# Minibinder mutations against a Clostridiaceae branched-chain amino acid aminotransferase

The target is a branched-chain amino acid aminotransferase from Clostridiaceae.

Target sequence: MVEAILKFFMHNGNIYEINDFEKIYHELNPAIYEVIRLIDGKPLFLEEHFERLKNSAKLLNKELNISMETLRQQILKLANLNQVKDINIKIVINEFDNPNIYLYFIKSEYPNIDMYKNGVKTIIYRAVRENPNAKVIYKNLREDINRKLKETGCYEALLVNEKDEVTEGSRSNLFFIKKNKVYTAPAKDVLLGITRQKIIKICRLNDIEIIEKPIKIENLQNFDAAFITGTSPKVLPISKIDDIIYDVNNVLIRKIMELYNEEIKNYLGTVH

Starting binder sequence: DEERRREIAEGVAEVIQLGNKVQQTGDPLDEIVLKLLILNLLSELENDETEQGKENKRILRFIYFQVFPQ

Computed backbone of the complex, before any changes:
Amino acid sequence: MVEAILKFFMHNGNIYEINDFEKIYHELNPAIYEVIRLIDGKPLFLEEHFERLKNSAKLLNKELNISMETLRQQILKLANLNQVKDINIKIVINEFDNPNIYLYFIKSEYPNIDMYKNGVKTIIYRAVRENPNAKVIYKNLREDINRKLKETGCYEALLVNEKDEVTEGSRSNLFFIKKNKVYTAPAKDVLLGITRQKIIKICRLNDIEIIEKPIKIENLQNFDAAFITGTSPKVLPISKIDDIIYDVNNVLIRKIMELYNEEIKNYLGTVH
Amino acid sequence: DEERRREIAEGVAEVIQLGNKVQQTGDPLDEIVLKLLILNLLSELENDETEQGKENKRILRFIYFQVFPQ
């Protein structure tokens, strides 16, 4: 089963038809990757994504052998050839001494207008380790998560660590609001999402107090509002976490949504 | 003890295998499971300062931050 979609993908700067993907794509470990959203044909916040890609290579004691500008031109070329403007692109790099660089589009789903207006439902998910057999644990956990998401109609699962702290969504960063303050898990406890970084910067530049501290599951009802962030959802209000209802029309969330959309607009207006 | 060390090693191997699968497929449910498995193993290794414990934590952190770019 191949994740790559549309007509063309790129390997080391060369264009290939998707029918050749399994022939050309070699899954070699270790590998690093990024997922970047294209908006209006342009890779959003490429600079931060590229920096994170460089940092991922450094964790393997390697350096990237492609410049950001070369990567930008390859992304733009591939988007033009596939005649797409609003989609996610995946970048995979392995064999750093003789690099293999793959660019391909992936199935992308974005929240609709009603989800931004009404917020999305989420569930808390905590894995319980009662069985030492890892394969049995994996299968049961996957089936349980799938069932719960389908039964509840939830957009995202929020993860709880061993200290009973809600840290992030499975594919998103998590923020809470109490009064006029924004709260999110400490950087050490979460994936450092590009959108998360932008939101923190936006808060600081606009005199919105942001507090990075642990958030206990027992205190979730004490917050006025909540939202998740990510490449695909941008800033997406949460209507519920399990049975706890949040104010999707919270003034601060709506301000942050507007400021982030402005950041996107300004970025797209300054890059080619 | 030896049994605990074996269980941790098996868990790390499962994370590596699932990480490779997620990288290939992008399956959203497998991504959730992978992240939860990594968090559980990191919790068990929190105070493990042996060389193997340090290496296991390095591997787990690498996979965690590579599988879910946001």

All structures and changes in binding described here are computational predictions, and none has been checked by measurement.

Trial 1. The mutation Q70N has a neutral predicted effect, so the starting design remains the parent sequence. At the binder's C-terminus, both amides lie against target R171, S172 and L191 and hydrogen-bond to the S172 backbone. The shorter asparagine gives up hydrogen bonds to target R52 and N173 but finds one to E168, a trade that may roughly balance.

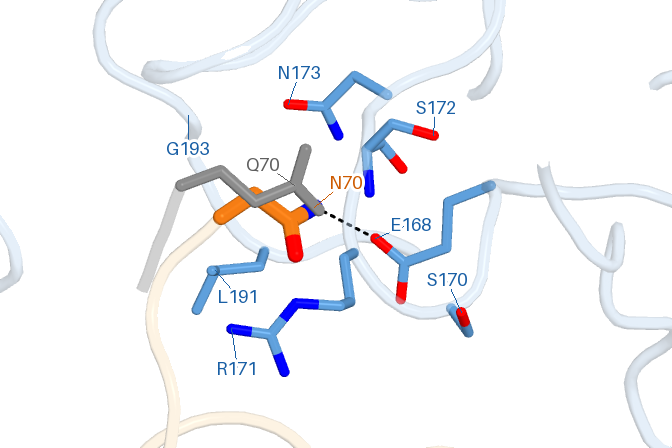
Q70N beside target E168, R171, S172, N173 and L191, with the old side chain in gray, the new one in orange and target residues in blue. Throughout, dashed lines are the polar contacts of just the one model drawn; a bond that most other predictions lack is treated as absent in the text.

Trial 2. E10I, in the binder's first helix, makes no appreciable difference to predicted binding and is not kept. Neither glutamate nor isoleucine holds a steady contact with the target, which probably explains why a charge can give way to a hydrophobic group here.

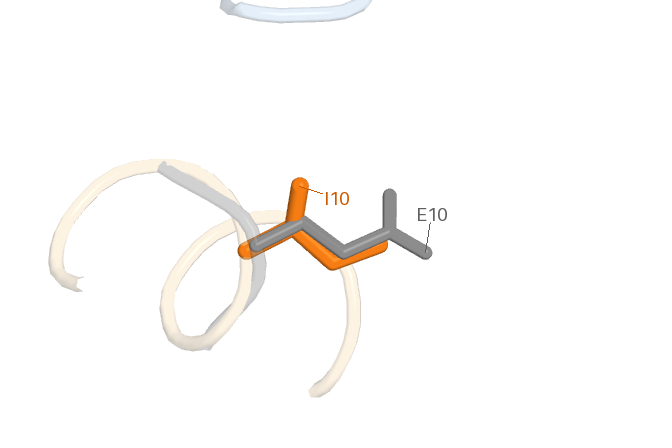
E10I, with no target residue near enough to be drawn.

Trial 3. With N40Q, in the second helix, the predicted effect is again neutral and the parent sequence stands. Asparagine only grazes target A127 and R129, and the extra methylene of glutamine makes the contact no more substantial.

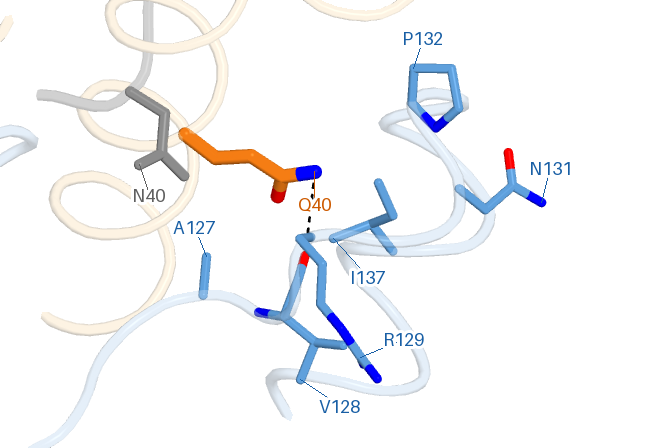
N40Q near target A127, V128 and R129.

Trial 4. The predicted effect of G26K is negative, and glycine stays. It sits in the loop between the binder's first two helices, just brushing target E3. Lysine might seem a good partner for that acid, but the variant has no reliable modelled pose. The turn may need backbone angles that glycine adopts more easily.

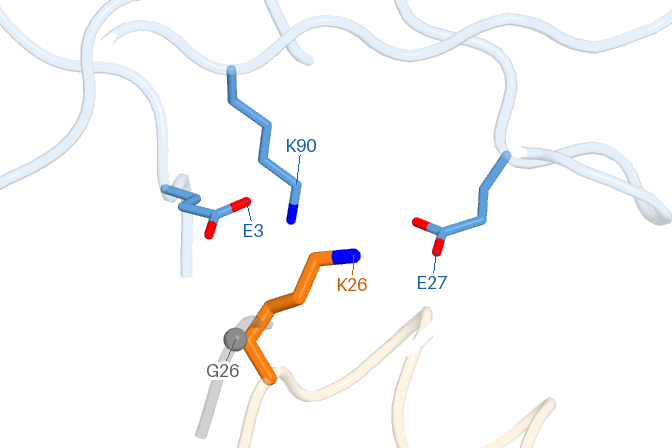
G26K with target E3, E27 and K90.

Trial 5. Q23T has a positive predicted effect and enters the parent sequence. Near the end of the first helix, threonine keeps the backbone hydrogen bond that glutamine makes to target K90. The gains lie elsewhere: binder F62 packs against target L59, and binder Q70 forms a backbone hydrogen bond with target T231. The smaller side chain may let the binder settle differently, though the local contacts do not explain the improvement.

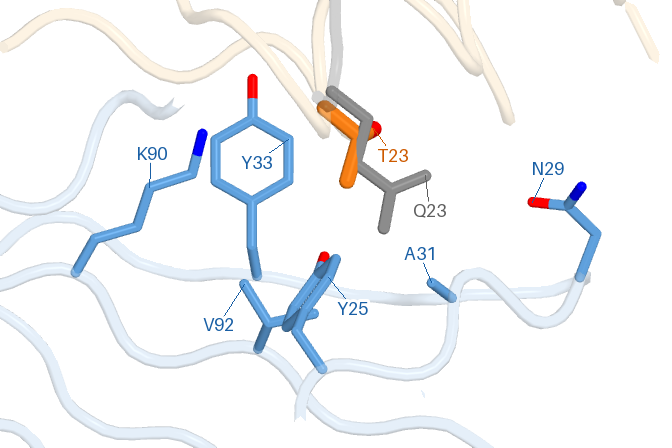
Q23T among target Y25, N29, Y33, K90 and V92.

Trial 6. For F65I, in the third helix, the predicted effect is strongly negative, and the mutation is dropped. Phenylalanine rests on V190 and L191 in a target loop, whereas the isoleucine variant cannot be placed with confidence. Hydrophobicity alone appears insufficient, perhaps because a short, branched side chain lacks the ring's reach and broad face.

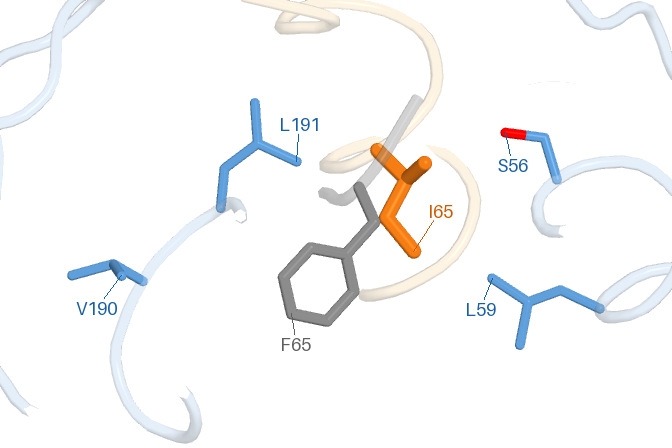
F65I next to target L59, V190 and L191.

Trial 7. K35A is rejected, with a large negative predicted effect. From the second helix, lysine lies along target L159 and S170 and hydrogen-bonds to the S170 backbone. Alanine is too short to supply that packing and has no side-chain donor, a likely reason why no dependable pose emerges.

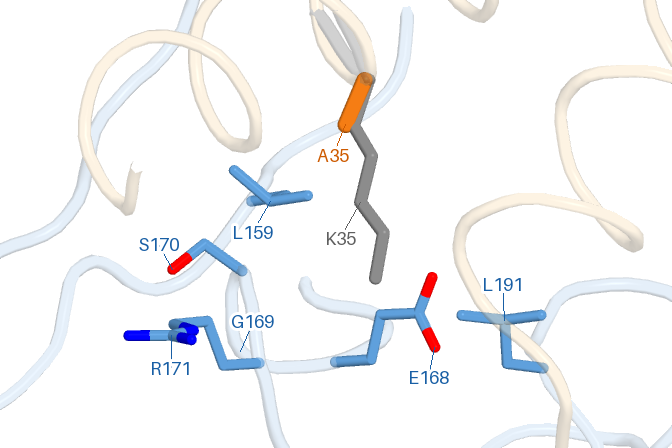
K35A laid onto the parent sequence's pose, near target L159, E168 and S170.

Trial 8. The mutation V33E also has a strongly negative predicted effect and is set aside. Valine, in the second helix, packs against L141 and R142 of a target helix. With glutamate the binder's placement becomes uncertain. Despite the nearby arginine, this site seems to need a nonpolar group, probably because partly burying a carboxylate costs more than pairing it could repay.

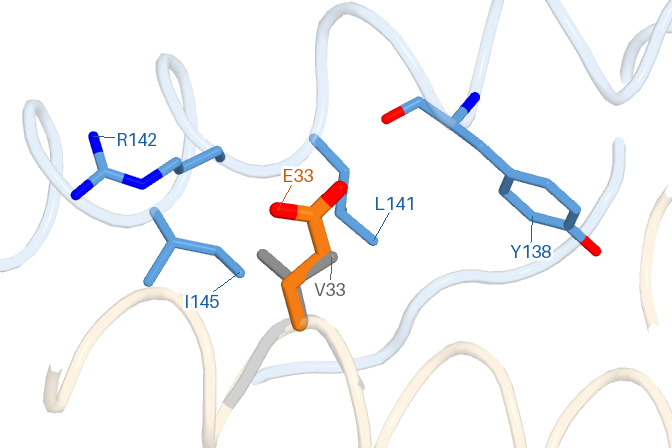
V33E laid onto the parent sequence's pose, facing target Y138, L141, R142 and I145.

Trial 9. The predicted effect is negative for D27N, so aspartate is retained. From the loop before the second helix, it forms a salt bridge with target R142. Asparagine has nearly the same shape but no charge, and its complex is not modelled with confidence. The comparison suggests that the charge itself matters.

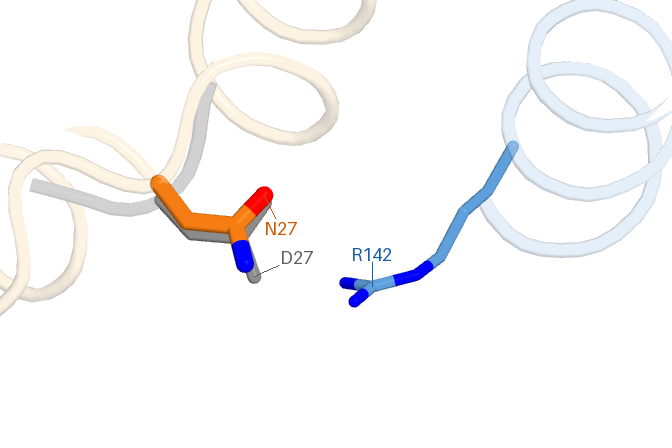
D27N beside target R142.

Trial 10. L29Y, early in the second helix, has a negative predicted effect and is not carried forward. Leucine fits against target R142 and N146, while tyrosine yields no trustworthy pose. A longer, rigid ring with a polar tip may be hard to accommodate against this face of the target helix.

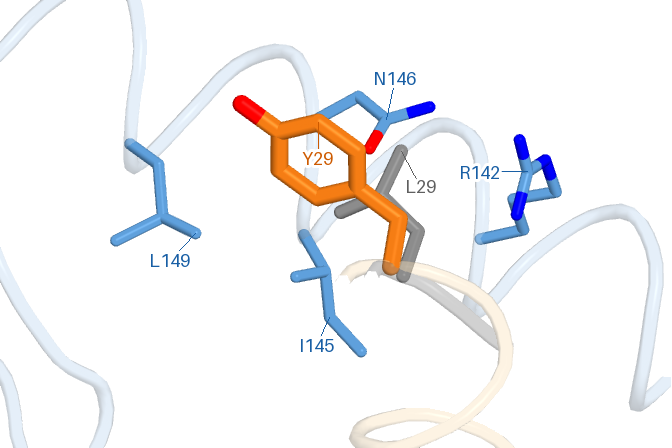
L29Y with target R142, I145, N146 and L149.

Trial 11. At L36W the predicted effect is strongly negative, leaving the parent sequence unchanged. This second-helix leucine nestles among target Y125, L141 and L159, where strands and a helix form a hydrophobic patch. The tryptophan variant finds no convincing placement, plausibly because the indole is too bulky for that space.

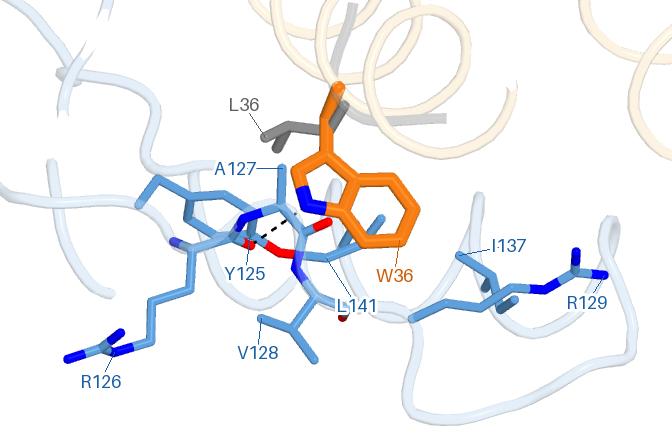
L36W near target Y125, A127, I137 and L141.

Trial 12. K35Q has a large negative predicted effect and is discarded. Glutamine keeps more length than alanine and can donate hydrogen bonds, yet the pose is again unreliable. Together, the two substitutions suggest that the site by target L159 and the S170 backbone needs lysine's full reach, its positive charge, or both. The nearby target E168 would suit that charge.

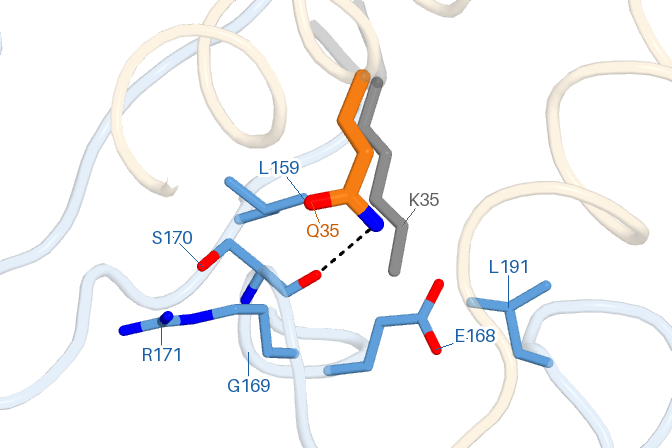
K35Q beside target L159, E168 and S170.

Trial 13. The predicted effect of Q24K is positive, and it joins Q23T in the parent sequence. At the end of the first helix, glutamine simply rests against target E27. Lysine forms a salt bridge with target E22 and packs on Y25, while binder T23 gains contact with target Y33 and V92. Other models of the same sequence pair the lysine with E27, so the likely benefit is a positive charge near an acidic stretch, whichever glutamate it meets.

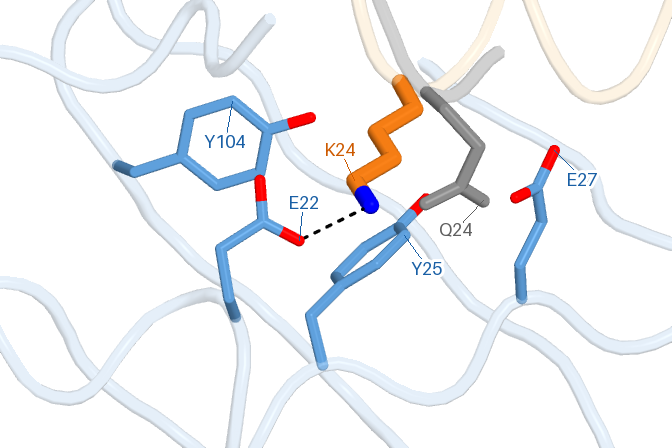
Q24K with target E22, Y25, E27 and Y104.

Trial 14. Q70Y produces a large positive predicted effect and is adopted. In the model of the current parent sequence, the terminal glutamine packs only against target V35. Tyrosine lies against target R171, S172, N173 and L191 and hydrogen-bonds to E168, N173 and the S172 backbone, while its own backbone bonds to R52. Asparagine reaches much the same site in trial 1 without benefit, so the ring may be what fills and holds it better. Elsewhere, binder G26 gains a backbone hydrogen bond to target R171, although binder K35 loses its salt bridge to target E168 and binder F65 its contact with target L191.

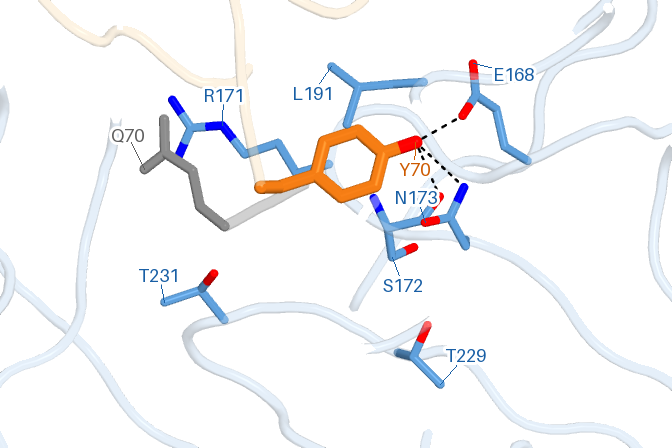
Q70Y among target E168, R171, S172, N173 and L191.

Trial 15. For I32V, in the second helix, the predicted effect is strongly negative, and isoleucine stays. It packs against target I145, A157 and S170, whereas valine, one carbon smaller, no longer reaches A157. Binder E31 also loses its packing on target R171, and binder Y70 its hydrogen bond to the target S172 backbone. New contacts at binder T23, K24 and F68 apparently cannot compensate for what may be a gap in the hydrophobic core of the interface.

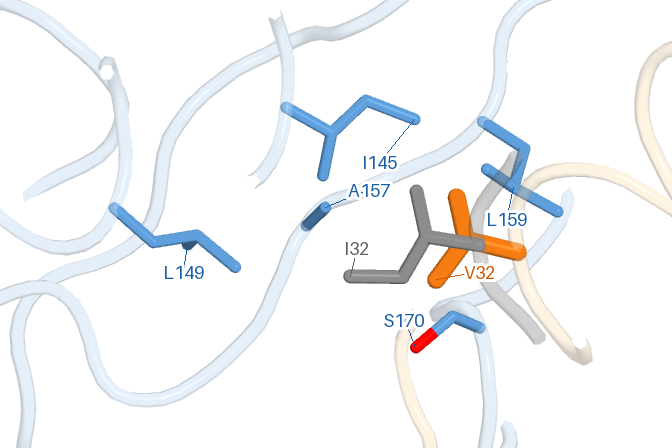
I32V facing target I145, A157, L159 and S170.

The best design is the one from trial 14, carrying Q23T, Q24K and Q70Y. Its modelled interface is confident, and its predicted binding is far better than that of the starting design.

Final binder sequence: DEERRREIAEGVAEVIQLGNKVTKTGDPLDEIVLKLLILNLLSELENDETEQGKENKRILRFIYFQVFPY

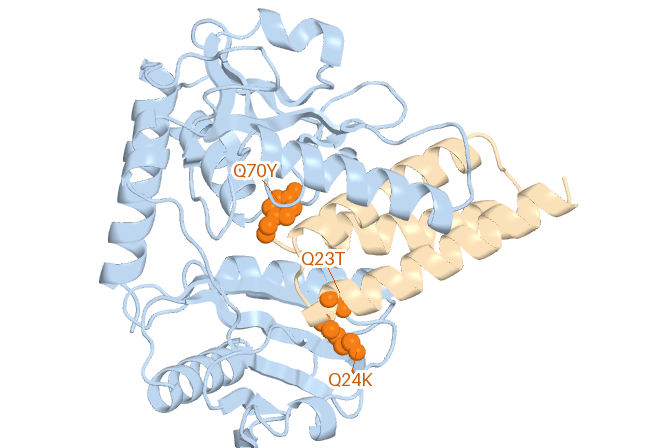
The whole final complex, with the target in pale blue, the binder in pale orange and the side chains that differ from the start as orange spheres.

The predictions favor a closely fitted hydrophobic face on the binder's second helix. Binder L29, I32, V33 and L36 cover the target helix from Y138 to N146 and the neighboring strand residues Y125, A157 and L159. Aliphatic side chains of the existing sizes do best among those tried: added bulk at 29 or 36, a smaller residue at 32 and an acid at 33 are all disfavored.

Around that face, the predictions favor an acid at binder position 27 for target R142, lysine at 35 for the target loop around S170, and a positive charge at 24 near target E22 and E27. Removing the charge at 27 or 35 is best avoided, as is putting lysine in place of binder G26. Threonine is preferred to glutamine at 23, for reasons that remain unclear.

Toward the binder's C-terminus, aromatic side chains are favored: phenylalanine at 65 by target V190, and tyrosine at 70, where it can both pack and hydrogen-bond among target E168, R171, S172, N173 and L191. Binder positions 10 and 40 make little or no contact, and the mutations tried there offer no predicted gain.